# Mutating a nanobody against an Aha1-like domain

The target is an Activator of Hsp90 ATPase homologue 1/2-like C-terminal domain-containing protein, and the sequence used may be just one domain of it. The binder is a nanobody (VHH) of 112 residues.

Target sequence: MKSIQQKYIINAPLAKVWQALVDPSLIEDWGGGPAKMGDQAGFEFELWGGDIYGKNIEVVPQSKLVQEWTAGEWNQPSKVTLTLSGKGNKTTVELLHEDVPDGETLEFEDGWKTNYLGPLKEYAENFL

Starting nanobody: EVQLVESGGGLVQAGGSLRLSCVASGITIRGRTLAWYRQPPGNERDWVATIGPFRIKYADSVKGRFTVSRDNAKNTLYLQMNSLEPEDTATYYCWDELTDIWGQGTLVTVSS

Backbone model:
Amino acid sequence: MKSIQQKYIINAPLAKVWQALVDPSLIEDWGGGPAKMGDQAGFEFELWGGDIYGKNIEVVPQSKLVQEWTAGEWNQPSKVTLTLSGKGNKTTVELLHEDVPDGETLEFEDGWKTNYLGPLKEYAENFL
Amino acid sequence: EVQLVESGGGLVQAGGSLRLSCVASGITIRGRTLAWYRQPPGNERDWVATIGPFRIKYADSVKGRFTVSRDNAKNTLYLQMNSLEPEDTATYYCWDELTDIWGQGTLVTVSS
Repeated sequence: MKSIQQKYIINAPLAKVWQALVDPSLIEDWGGGPAKMGDQAGFEFELWGGDIYGKNIEVVPQSKLVQEWTAGEWNQPSKVTLTLSGKGNKTTVELLHEDVPDGETLEFEDGWKTNYLGPLKEYAENFL
Repeated sequence: EVQLVESGGGLVQAGGSLRLSCVASGITIRGRTLAWYRQPPGNERDWVATIGPFRIKYADSVKGRFTVSRDNAKNTLYLQMNSLEPEDTATYYCWDELTDIWGQGTLVTVSS
């Protein structure tokens, strides 16, 4: 099992970046859909039509989102922690993704950049 | 409307290589789950490889020889096929999981 760490500086307000993480309509706009998502602990979510699914474990609005992530037929979920901070028109998002299967770590690291937080950053900076 | 158009098939000798393309329209392929399947002559359609937002999976029969990739700027899915064997002879299809739409296929013939 391996961990992934990434950090993004997004030129958008904290509240807007938070909505891009938890509002399914916004998730679909930046490319993470079809999505089921909510902002409550215990919410069972789906991203990319169920290619990624899991459950919200901890939700601290505009500050922290902890999720169990499952892809395909994994034997156990992985753990995703997204931590947000910032003021004004600048938000820092820190990713920690733990318990990723060893053979999948590089693909997940690229997927975060190319298909999730990268597109989310572009969307929040240009359309929110 | 979603369309998938495969190309790049042809005749190749055993041990050779080909790269197949699947150009998508009506969808944006970034992060999307797409797959390659193949139908050998007289046989059922077999799964070859799948590329998703975070994962790439291959059938055991093609691991180490085939590589799937995508070019988001060209909205195109690729299948690079190396060390081809006569058993790889088939019509190759790309498939979009979300819409369940298939391309028309491209024929690959591997001669010994």

The site on the target is a largely aromatic patch, including Trp48, Ile52, Trp69, Phe108 and Trp112, bordered by Asn115 and the acidic Asp51, Glu104 and Glu107. Residues are numbered sequentially along each chain, not by an antibody scheme.

All structures and binding effects here are computed, not measured. Each round mutates the parent, the best design so far, and is compared with it. Mutated residues always belong to the nanobody.

## Round 1: Arg55Leu

Arg55, in CDR2, lies against the target's Ala71, Glu104 and Phe108 and forms a salt bridge with Glu104. With leucine in its place, the nanobody is expected to be a stronger binder, and this variant becomes the parent.

Leu55 keeps the same neighbours without the salt bridge. An exposed ion pair often earns little because water competes for both charges, so a compact nonpolar side chain beside Phe108 may be worth more.

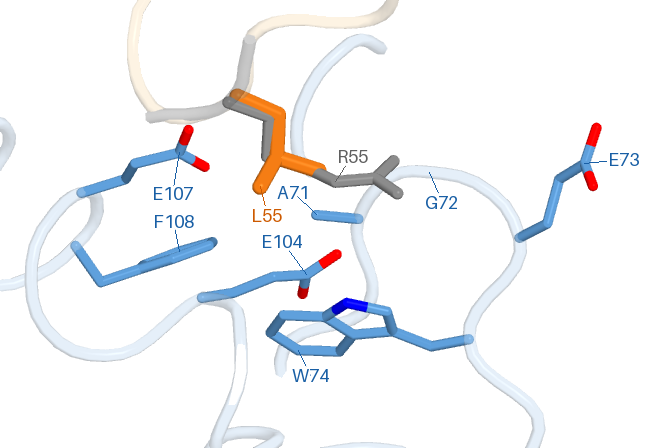
Arg55Leu near the target's Ala71, Glu104 and Phe108, with the old side chain in gray, the new one in orange and target residues in blue. In every panel, a dashed line is a polar contact in that particular model; the description keeps to bonds found in a majority of the models.

## Round 2: Leu98Trp

Leu98, in CDR3, rests on the target's Pro34. Predicted affinity is lower with tryptophan here, so the parent stays.

Trp98 also rests on Pro34, finding no new partner for its larger ring. Elsewhere, the nanobody's Arg30 gains a salt bridge to Glu122, its Gly31 a backbone hydrogen bond to Trp48, and its Thr33 packing against Asp51. These gains do not explain the decline.

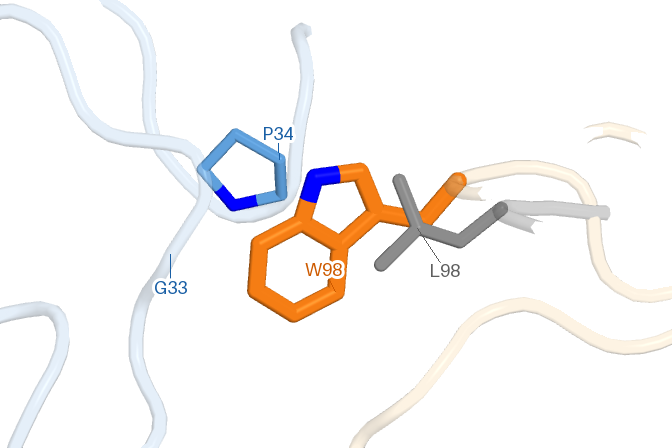
Leu98Trp beside the target's Gly33 and Pro34.

## Round 3: Pro53Arg and Lys57Arg

Both positions are in CDR2. Pro53 sits against the target's Trp48 and Asp51, and its backbone hydrogen-bonds to Asn115, while Lys57 only grazes Gly72 and Glu73. The double mutant is expected to be a much weaker binder and is dropped.

It cannot be placed reliably on the target. Exchanging a small, rigid proline for a long, charged residue is the more drastic change, but the two effects cannot be separated.

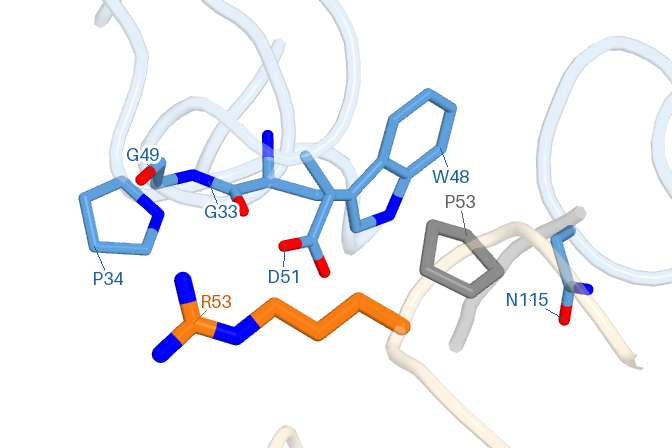
Pro53Arg among the target's Trp48, Asp51 and Asn115.

## Round 4: Ile56Pro

Ile56, in CDR2, makes only light contact with the target's Glu107. Proline sends predicted affinity far lower, and the parent is unchanged.

No dependable model of the complex emerges. So small a lost contact hardly accounts for this. More likely, proline's restricted backbone and missing amide hydrogen distort the loop that carries Phe54 and Leu55.

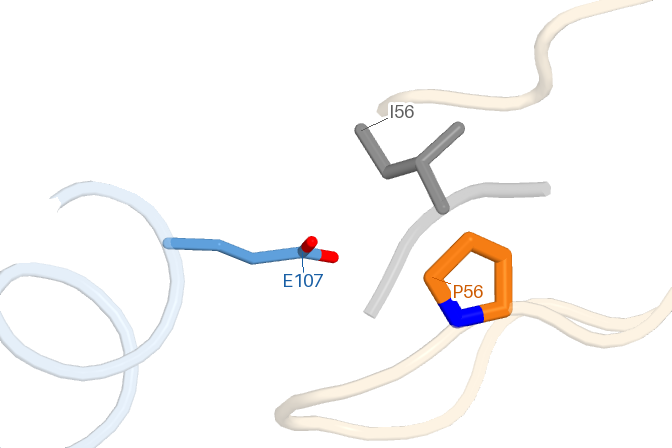
Ile56Pro next to the target's Glu107.

## Round 5: Arg30His and Pro53Tyr

In this parent, Arg30 of CDR1 brushes the target's Thr114, Asn115 and Pro119, and Pro53 fits against Trp48 and Asp51 with its backbone bonded to Asn115. The pair is expected to make a much weaker binder, and neither mutation is kept.

The variant's position on the target is uncertain. As in round 3, a large residue replaces Pro53, which suggests crowding, although His30 may contribute.

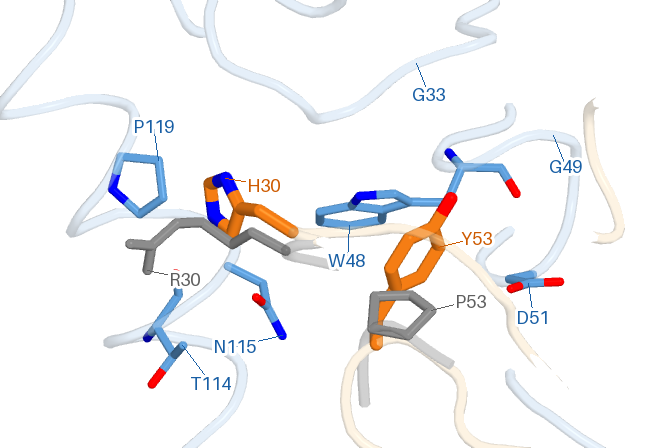
Pro53Tyr and Arg30His, laid onto the parent's pose, near the target's Trp48, Asp51, Asn115 and Pro119.

## Round 6: Thr33Ser and Leu55Ala

Thr33, in CDR1, hydrogen-bonds to the target's Asp51, and Leu55 contacts Ala71, Glu104 and Phe108. Shortening both gives a lower predicted affinity, so the parent holds.

Ser33 preserves the hydrogen bond, whereas Ala55 loses leucine's packing and merely skims Glu107. That lost packing is a plausible cause, though the missing methyl group at position 33 could also matter.

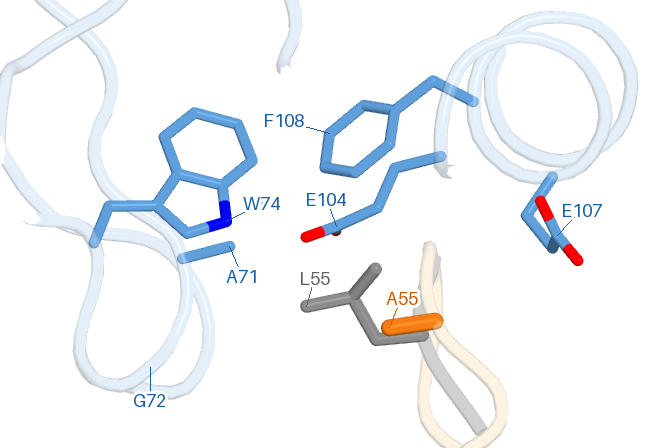
Leu55Ala near the target's Ala71, Glu104, Glu107 and Phe108.

## Round 7: Lys57Glu

Lys57 lies at the edge of the interface, just within reach of the target's Gly72 and Glu73. Reversing its charge leaves predicted affinity about the same, and the parent keeps lysine.

Glu57 makes no lasting contact with the target. Charge here appears to matter little, probably because both side chains remain mostly in solvent.

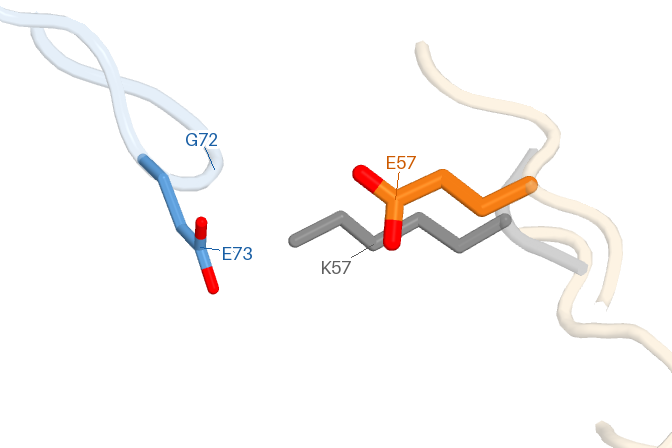
Lys57Glu beside the target's Gly72 and Glu73.

## Round 8: Phe54Tyr

Phe54, in CDR2, sits in a pocket formed by the target's Trp48, Ile52, Trp69, Phe108, Gly111, Trp112 and Tyr116. The tyrosine variant is expected to be a far weaker binder and is set aside.

It has no well-defined bound position. Tyrosine adds only a hydroxyl, but a snug, nonpolar pocket may offer that group neither room nor a partner to replace the water it sheds.

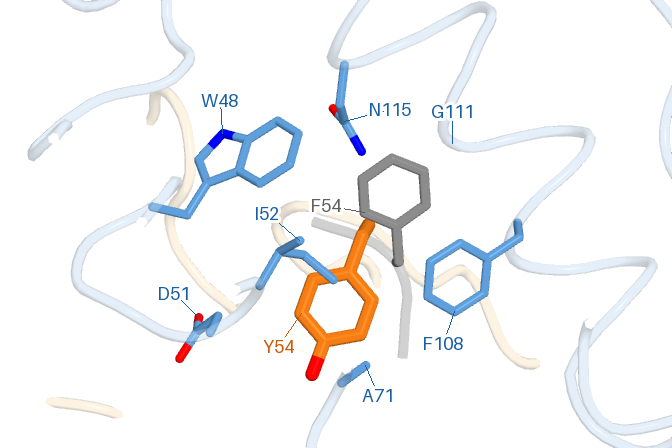
Phe54Tyr among the target's Trp48, Ile52, Phe108 and Gly111.

## Round 9: Thr33Val and Leu98Trp

The parent's Thr33 hydrogen-bonds to the target's Asp51, and its Leu98 lies on Pro34. With both mutations, predicted affinity is much higher, and the variant becomes the new parent.

Val33 packs against Asp51 without a hydrogen bond, and Trp98 now spreads over Glu28, Gly33 and Pro34. The nanobody's Glu97 no longer sits close to the like-charged Asp51. As in round 2, its Arg30 pairs with Glu122 and its Gly31 bonds to Trp48. Pro53 gains packing on Asn115, while Phe54 loses touch with Tyr116.

Leu98Trp alone lowers predicted affinity on the same parent, so Thr33Val makes the difference between the two rounds. Valine is nearly threonine's shape, and removing the hydroxyl may let the nanobody settle so that Trp98 fits better and the charge repulsion eases. Valine is not tested without Trp98, so the gain may need both.

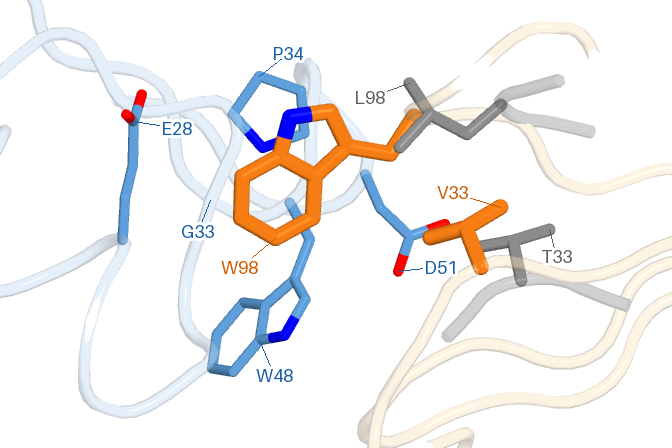
Leu98Trp and Thr33Val with the target's Glu28, Gly33, Pro34 and Asp51.

## Round 10: Gly31Val

The nanobody's Gly31, in CDR1, makes backbone hydrogen bonds to the target's Trp48 and Asn115. A much weaker binder is expected with valine, which is not carried forward.

Val31 presses against Asn115 and the target's own Gly31, and Phe54 regains Tyr116. The bond to Trp48 survives, but the one to Asn115 is gone. A branched side chain probably prevents the close backbone approach that glycine allows.

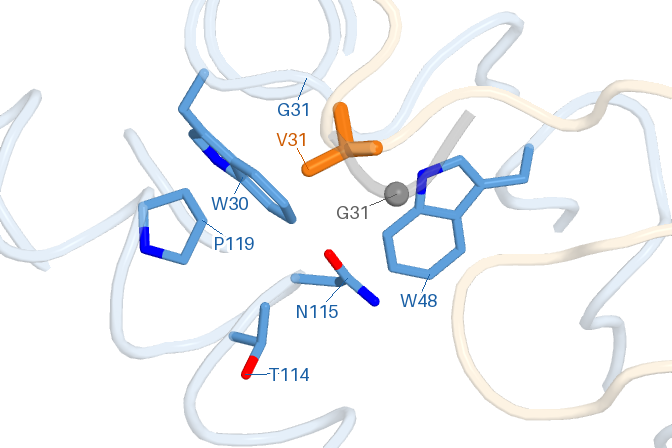
Gly31Val near the target's Gly31, Trp48 and Asn115.

## Round 11: Gly52Val

Gly52, just before Pro53 in CDR2, has only a faint contact with the target's Asp51. Predicted affinity is far lower for the valine variant, so glycine stays.

The complex cannot be modelled with confidence. Valine may collide with Asp51 or change the turn that presents Pro53 and Phe54.

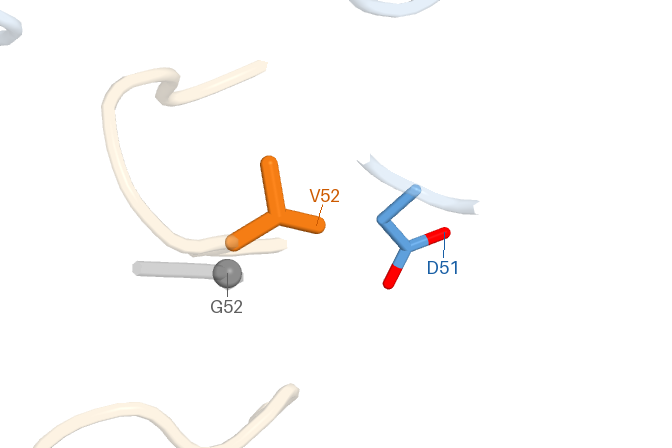
Gly52Val next to the target's Asp51.

## Round 12: Lys57Tyr

In the current parent, Lys57 lightly touches the target's Asp51 and Gly72. Tyrosine is expected to give a stronger binder, and this design takes over as parent.

Tyr57 lies on Gly72 and hydrogen-bonds to its backbone, while Leu55 loses contact with Ala71. Glycine leaves the main chain exposed, which likely suits a flat ring with a polar tip better than the flexible lysine or glutamate.

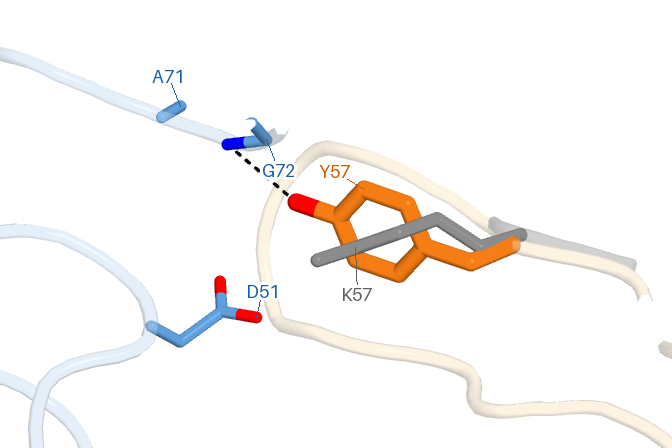
Lys57Tyr near the target's Asp51, Ala71 and Gly72.

## Round 13: Tyr57Trp

Tyr57 meets the target's Gly72 through both packing and a hydrogen bond. Changing it to tryptophan lowers predicted affinity, and tyrosine is retained.

Trp57 packs against Asp51 and Gly72 but makes no hydrogen bond. This suggests that tyrosine's hydroxyl matters, and that a larger ring cannot compensate for it.

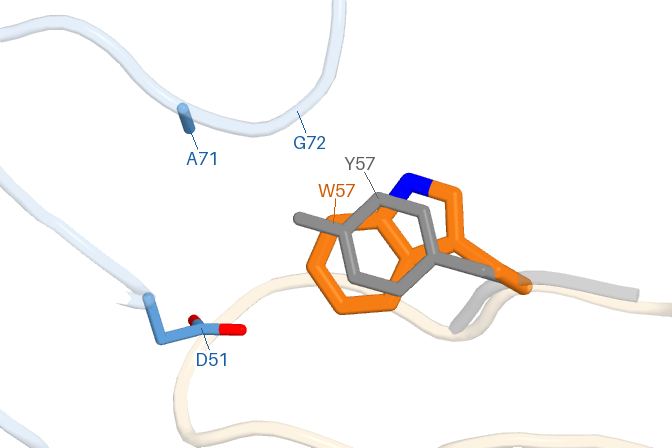
Tyr57Trp near the target's Asp51, Ala71 and Gly72.

## Round 14: Pro53Val and Phe54Trp

Pro53 contacts the target's Trp48, Asp51 and Asn115, with a backbone bond to Asn115, and Phe54 fills the aromatic pocket. This variant is expected to be a much weaker binder, leaving the parent in place.

Val53 stops packing on Asp51, though both new residues bond to it through their backbones. Trp54 keeps the pocket contacts and adds Asn115 and Tyr116, and Leu55 picks up Glu107. However, the nanobody's Gly31 loses its bonds to Trp48 and Asn115, and Trp98 loses Glu28. The bulkier pair may push the other loops out of position, but neither mutation can be blamed alone.

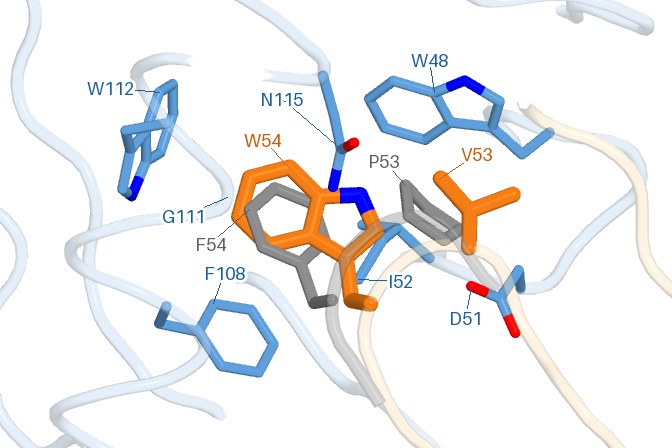
Phe54Trp and Pro53Val among the target's Trp48, Asp51, Phe108, Trp112 and Asn115.

## Round 15: Arg30Ser

Arg30 has only glancing contact here with the target's Thr114, Asn115, Pro119 and Glu122. With serine, predicted affinity is essentially unchanged, and the parent keeps arginine.

Ser30 just reaches Thr114 and Asn115. The salt bridge to Glu122 that appears in rounds 2 and 9 therefore seems to contribute little.

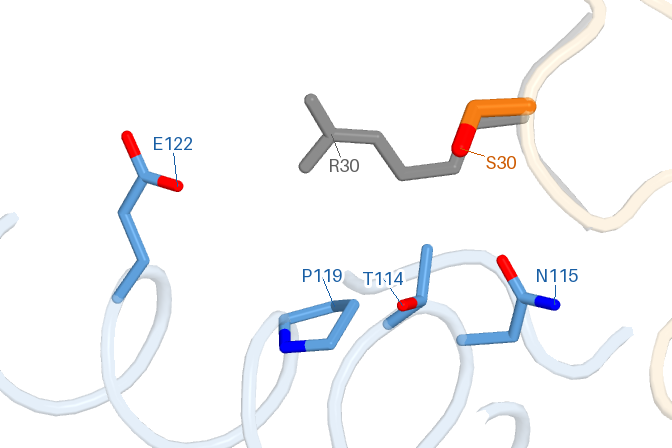
Arg30Ser near the target's Thr114, Asn115, Pro119 and Glu122.

## Round 16: Arg30Lys and Pro53Tyr

Arg30 sits loosely by the target's Thr114, Asn115, Pro119 and Glu122, while Pro53 nestles against Trp48, Asp51 and Asn115. Predicted affinity falls a long way, and both mutations are discarded.

No reliable binding position is found. Because position 30 tolerates serine and lysine keeps arginine's charge, Pro53Tyr, shared with round 5, is the likelier cause.

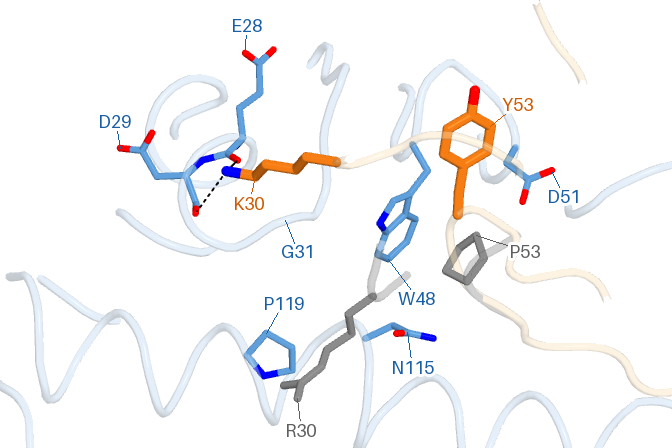
Pro53Tyr and Arg30Lys near the target's Trp48, Asp51, Asn115 and Pro119.

## The best design

The best design comes from round 12 and carries Thr33Val, Arg55Leu, Lys57Tyr and Leu98Trp. It is expected to be a much stronger binder than the starting nanobody, and its interface is modelled with confidence.

Final sequence: EVQLVESGGGLVQAGGSLRLSCVASGITIRGRVLAWYRQPPGNERDWVATIGPFLIYYADSVKGRFTVSRDNAKNTLYLQMNSLEPEDTATYYCWDEWTDIWGQGTLVTVSS

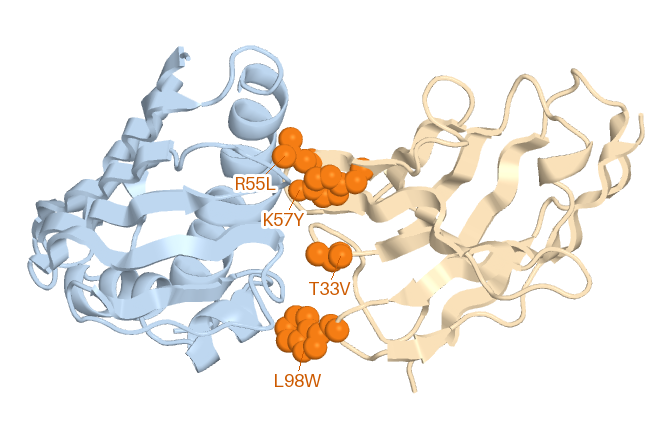
The whole final complex, with the target in pale blue, the nanobody in pale orange and the side chains that differ from the start as orange spheres.

## What this target wants from a binder

The predictions favor a core of Phe54 in the target's aromatic pocket and Pro53 against Trp48, Asp51 and Asn115. They also favor glycine at nanobody position 31, where the backbone bonds to Trp48 and Asn115, and at position 52.

Around that core, they favor a medium-sized nonpolar residue such as Leu55 against Phe108, and Tyr57 for its ring and hydrogen bond at Gly72. Val33 against Asp51 and Trp98 over Glu28, Gly33 and Pro34 are favored as a pair. Despite the acidic rim, the charges at nanobody positions 30, 55 and 57 appear dispensable.

The predictions argue against valine at either glycine, a hydroxyl on the ring at 54, proline at 56, tryptophan at 57, and Trp98 alongside Thr33. Larger residues at 53 and tryptophan at 54 also look unfavorable, although they are tested only in combination with other mutations.